The target is a YdhG-like domain-containing protein from Bacteroidota, and the sequence used here may represent just one domain of it. The site combines strands bearing aromatic and other hydrophobic side chains with loops rich in positive charge. The binder is a nanobody (VHH) of 126 residues.

Target sequence: MEALENYYLNKTEPNQSCLLALRSIILNQDKDINETQKWGMPCFCYKKKIFCYLWTNKKTNEPYILMVEGKLLDFPELEEGDRKKMKVLKVNPNQDLPIKTIETILQKALEFYRI

Starting nanobody: QVQLVETGGGLVQPGGSLRLSCTASGFDIEDRLMRWVRQAPGKGLEWLSGILILVEHETYADSVKGRFTISRDNAKNTLYLQMNSLQPDDTAVYFCAAVVDESVSIFSVYGGRTYWGQGTQVTVSS

On the target, the strands contribute Lys38, Met41, Tyr53, Trp55 and Leu66, among others, while the loops supply Trp39, Lys58 and the stretch from Asp82 to Met86. Numbering runs sequentially along each chain and follows no antibody scheme.

Nothing here is measured in a lab: the structures are predicted, and each outcome is judged from the computed interface. Every round makes one mutation in the incumbent, the best design so far, and is compared with it.

## Round 1: Asp31Met

Asp31Met, in CDR1, scores far below the starting design. The aspartate forms a salt bridge with target Lys85, which neutral methionine cannot do, and the mutant has no reliably predicted placement on the target. The charge pair probably helps position the nanobody, and Asp31 stays.

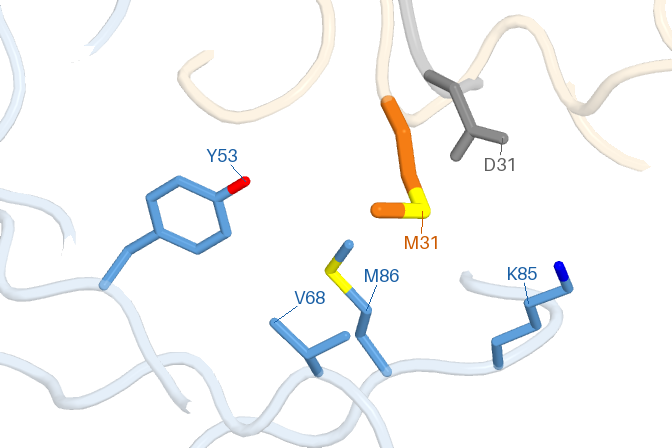
Asp31Met, with the old side chain in gray, the new one in orange, and target Tyr53, Val68, Lys85 and Met86 in blue. In every panel, a dashed line is a polar contact in that particular model; the text counts only contacts that most of the models share.

## Round 2: Glu56Gln

In CDR2, Glu56Gln is computed to be strongly unfavorable and is dropped. Glu56 makes a backbone hydrogen bond to target Lys58, whereas the glutamine variant docks uncertainly. Glutamine has the same backbone, so that bond does not explain the result. Losing a negative charge beside so basic a site is a plausible cause.

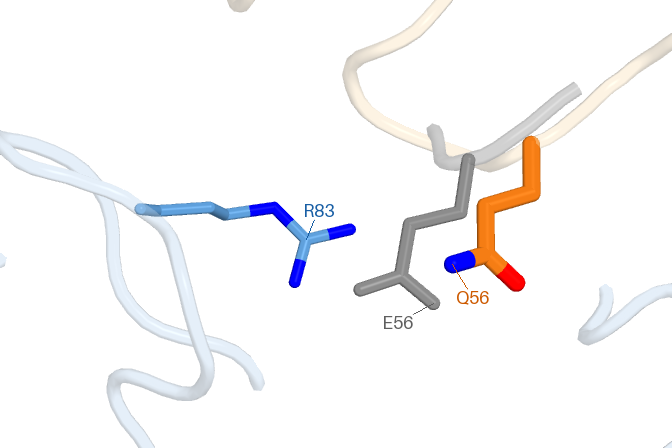
Glu56Gln, shown with target Arg83.

## Round 3: Val99Ala

Val99Ala, in CDR3, underperforms in silico. The valine rests against target Trp39, and with alanine the modelled complex becomes uncertain. Removing two methyl groups probably leaves the indole ring less well covered. The starting design remains the incumbent.

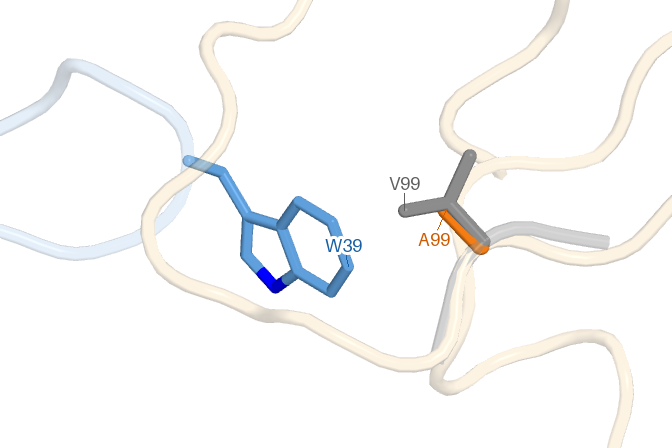
Val99Ala beside target Trp39.

## Round 4: His57Glu

The CDR2 mutation His57Glu comes out ahead in the prediction. Histidine has no consistent partner, but glutamate hydrogen-bonds to target Trp55 and lies against both Trp55 and Lys58. A carboxylate seems well suited here, since it can accept a hydrogen bond while sitting near a positive charge.

Elsewhere, binder Val104 gains contact with target Trp39, and binder Leu54 exchanges target Met86 for Met41. The Glu57 variant becomes the incumbent.

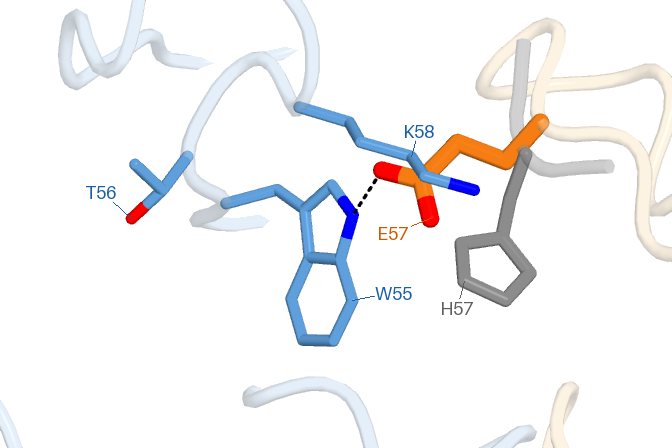
His57Glu with target Trp55, Thr56 and Lys58.

## Round 5: Glu57Ile

At the same position, Glu57Ile is expected to hurt. Glutamate's hydrogen bond and its packing with target Trp55 and Lys58 disappear, and isoleucine finds no lasting contact in return. A nearby tryptophan is apparently not enough to make this a hydrophobic position. Glu57 is kept.

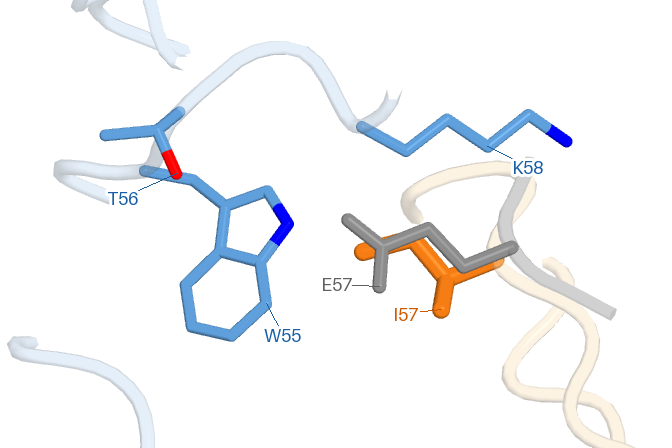
Glu57Ile with target Trp55, Thr56 and Lys58.

## Round 6: Leu54Asp

Leu54Asp, also in CDR2, scores below the incumbent. Leucine nestles against target Met41 and Leu66 and makes a backbone hydrogen bond to Arg83. Aspartate replaces these with a salt bridge to target Arg83, while binder Glu30 gains a hydrogen bond to the backbone of target Lys85. The new polar contacts seem not to repay the lost hydrophobic burial, so Leu54 stays.

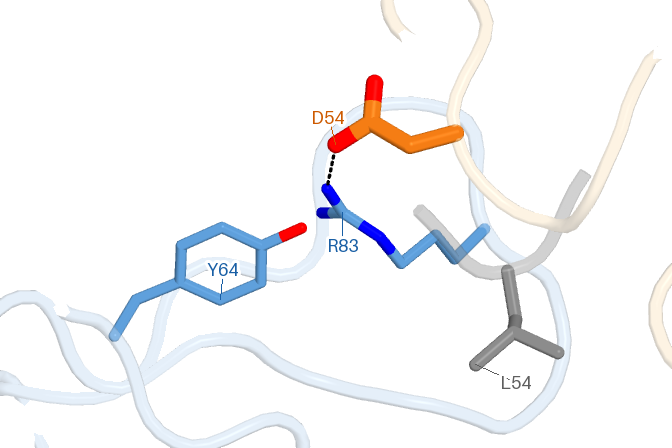
Leu54Asp with target Tyr64 and Arg83, the old binder superimposed on the new pose.

## Round 7: Glu57Thr

Glu57Thr comes out behind in the prediction and is set aside. Where glutamate engages target Trp55 and Lys58, threonine only grazes Trp55. Binder Glu58 picks up a salt bridge to target Lys58, and binder Leu54 shifts from target Met41 to Met86, without making up the difference. Taken with histidine and isoleucine, this suggests that position 57 benefits from glutamate's combination of reach and charge.

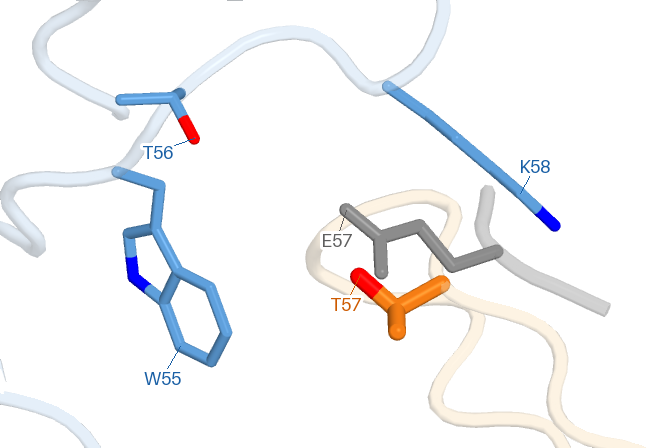
Glu57Thr with target Trp55, Thr56 and Lys58.

## Round 8: Asp31Tyr

Back in CDR1, Asp31Tyr underperforms by a wide margin in silico. Tyrosine cannot reproduce the salt bridge to target Lys85, and no dependable binding geometry emerges. Like methionine, it is both neutral and bulkier than aspartate, so lost charge or crowding could be responsible. Asp31 is retained.

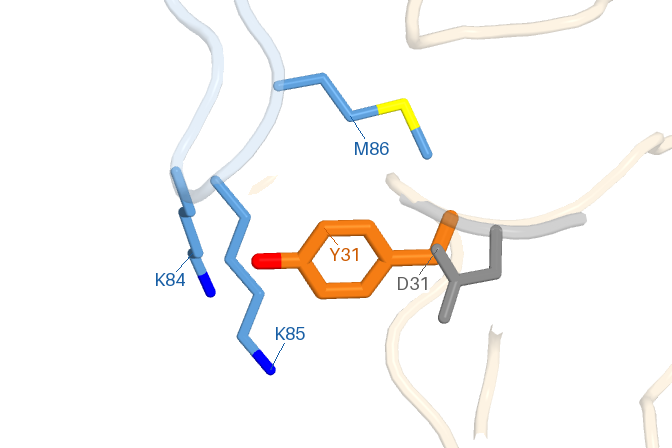
Asp31Tyr near target Lys84, Lys85 and Met86.

## Round 9: Val55Leu

Val55Leu, in CDR2, is computed to be highly unfavorable. Binder Val55 fits against target Met41 and Trp55, but with leucine the prediction cannot place the nanobody with confidence. Both side chains are hydrophobic, which points to shape: leucine is longer and branches farther from the backbone. The incumbent stands.

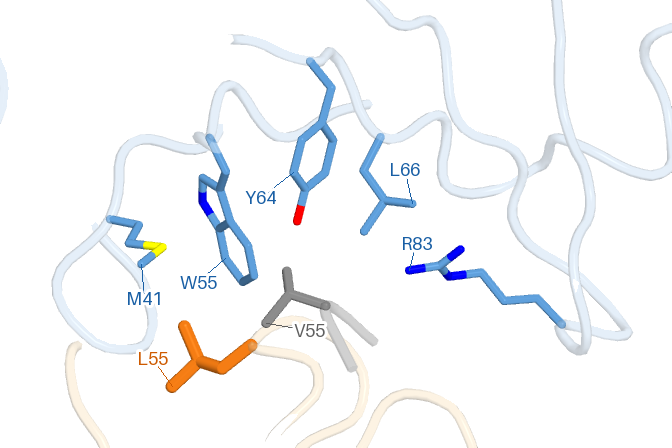
Val55Leu among target Met41, Trp55, Tyr64, Leu66 and Arg83.

## Round 10: Val99Tyr

With Val99Tyr in CDR3, the design scores far below the incumbent. Valine's contact with target Trp39 gives way to a poorly defined complex. Since the smaller alanine also loses ground, the space beside the indole probably suits a side chain of about valine's size. Val99 stays.

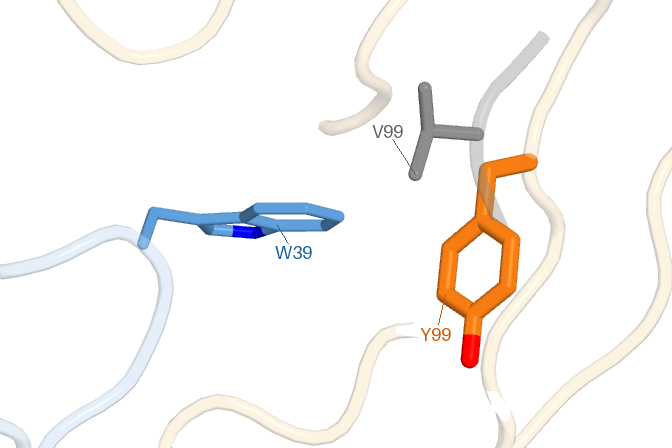
Val99Tyr beside target Trp39.

## Round 11: Val55Met

Val55Met is expected to hurt severely and is not carried forward. Methionine is flexible, yet it yields no trustworthy arrangement in place of valine's packing with target Met41 and Trp55. Both longer replacements fare poorly, suggesting that a compact, beta-branched residue is needed to fit the surface or to shape CDR2.

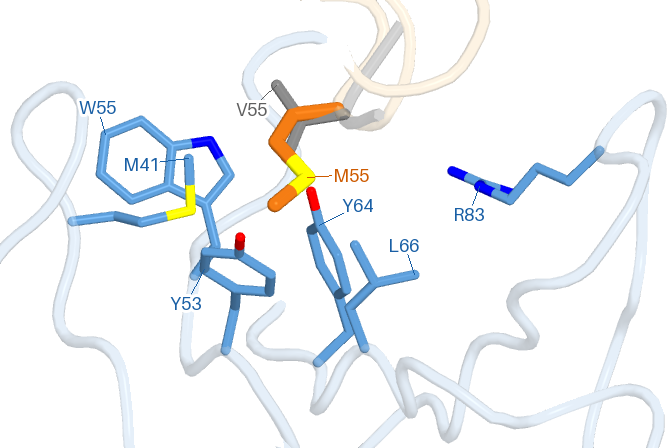
Val55Met among target Met41, Tyr53, Trp55, Tyr64, Leu66 and Arg83.

## Round 12: Val109Arg

The CDR3 mutation Val109Arg outperforms the incumbent in silico. Neither side chain has a persistent contact with the target, and the only gain is in CDR1, where binder Glu30 settles against target Lys84. The contacts do not explain the outcome, although an indirect effect on loop conformation is possible. Arg109 joins Glu57 in the new incumbent.

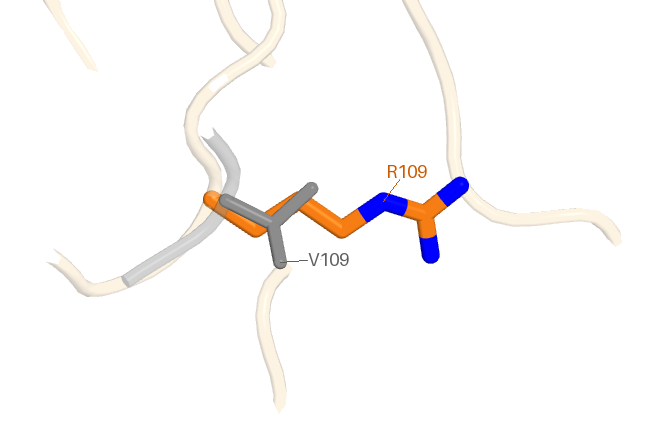
Val109Arg, with no target residue close enough to be drawn.

## Round 13: Asp28Glu

Asp28Glu, in CDR1, scores about level with the incumbent. Either acid forms a salt bridge with target Lys84, whose flexible side chain presumably accommodates the extra methylene. With no clear advantage to the mutation, Asp28 remains.

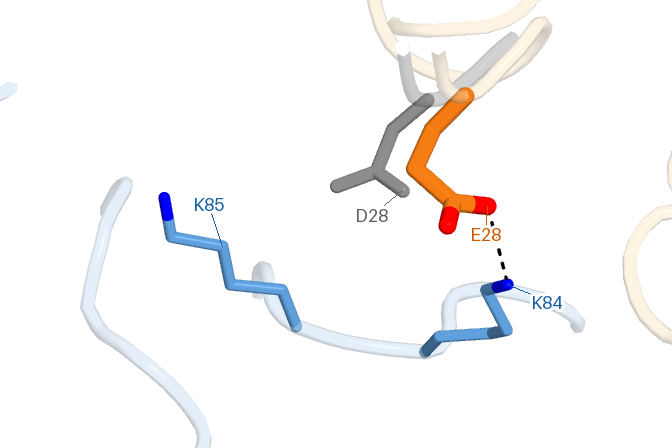
Asp28Glu near target Lys84 and Lys85.

## Round 14: Leu54Met

In CDR2, Leu54Met comes out far ahead in the prediction. Leucine touches target Met41 and Leu66, whereas methionine touches target Tyr53, Leu66 and Met86, and both make the backbone hydrogen bond to target Arg83. Binder Glu30 gives up its packing against target Lys84 but gains hydrogen bonds to the backbone of Lys85 and Met86.

An unbranched, nonpolar chain may follow this hydrophobic patch more closely than leucine does, without the cost of burying a charge that aspartate would face. Met54 is carried forward.

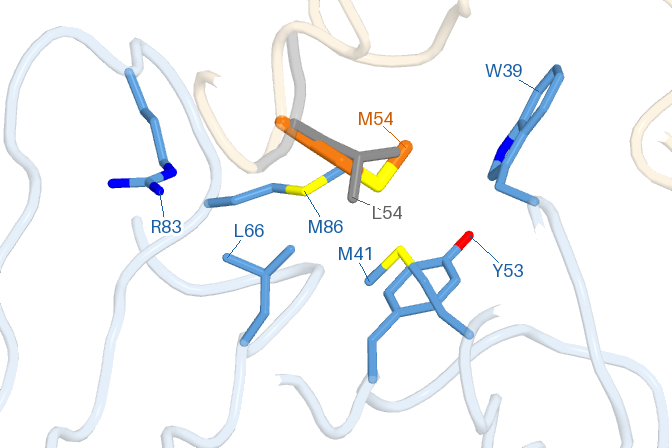
Leu54Met among target Trp39, Met41, Tyr53, Leu66, Arg83 and Met86.

## Round 15: Asp31Glu

Asp31Glu, in CDR1, is computed to be roughly neutral, so Asp31 stays. The salt bridge to target Lys85 survives. Binder Glu30 and Met54 gain contacts with target Lys84 and Trp39, respectively, while binder Asp28 loses a salt bridge to target Lys85. Set beside methionine and tyrosine, this result suggests that charge matters more than exact length at position 31.

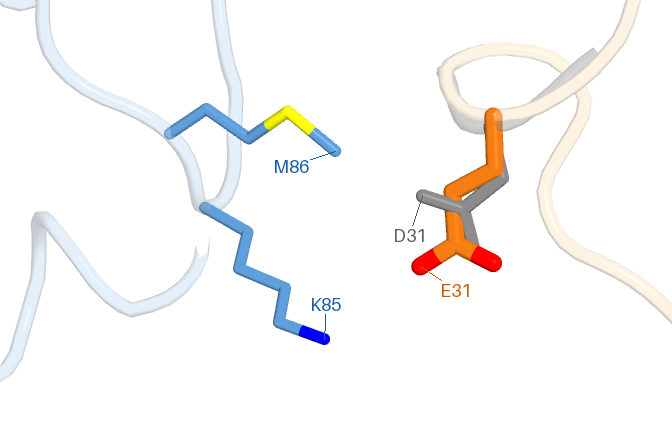
Asp31Glu near target Lys85 and Met86.

## The highest-ranked design

The best variant of the series carries Leu54Met, His57Glu and Val109Arg. It scores far above the start, and its interface is predicted with confidence.

Final nanobody: QVQLVETGGGLVQPGGSLRLSCTASGFDIEDRLMRWVRQAPGKGLEWLSGILIMVEEETYADSVKGRFTISRDNAKNTLYLQMNSLQPDDTAVYFCAAVVDESVSIFSRYGGRTYWGQGTQVTVSS

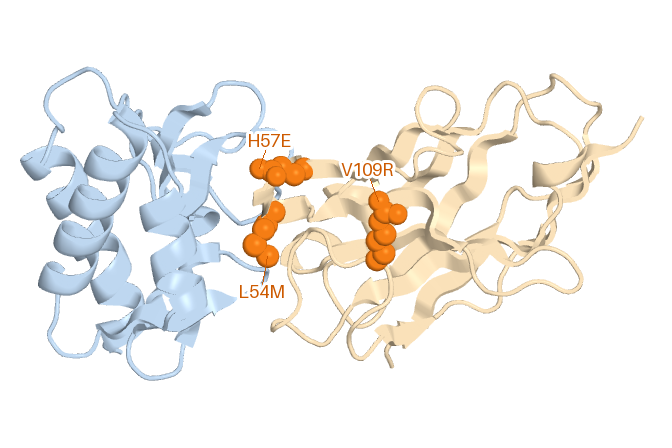
The whole final complex, with the target in pale blue, the binder in pale orange, and the side chains that differ from the start as orange spheres.

## What the target wants from a binder

The predictions favor acidic residues facing the target's basic loops. Binder positions 28 and 31 pair with target Lys84 and Lys85 and accept either aspartate or glutamate, while binder Glu30 hydrogen-bonds to that loop's backbone. Glutamate is preferred at binder position 56, which pairs with target Arg83 in the final model, and at 57, which reaches target Trp55 and Lys58. Binder framework residues Arg72 and Asn74, untested here, engage target Asp82.

The hydrophobic positions call for particular shapes. Flexible methionine does best at binder position 54, against target Tyr53, Leu66 and Met86, and compact valine does best at binder positions 55 and 99. Val99 helps enclose target Trp39, together with binder Leu33, Leu52, Glu102, Val104 and Ile106. Arginine is favored over valine at binder position 109, though it has no steady partner.

On the binder, the predictions argue against removing the negative charge at 31, 56 or 57, placing an acid at 54, lengthening Val55, and either shrinking or enlarging Val99.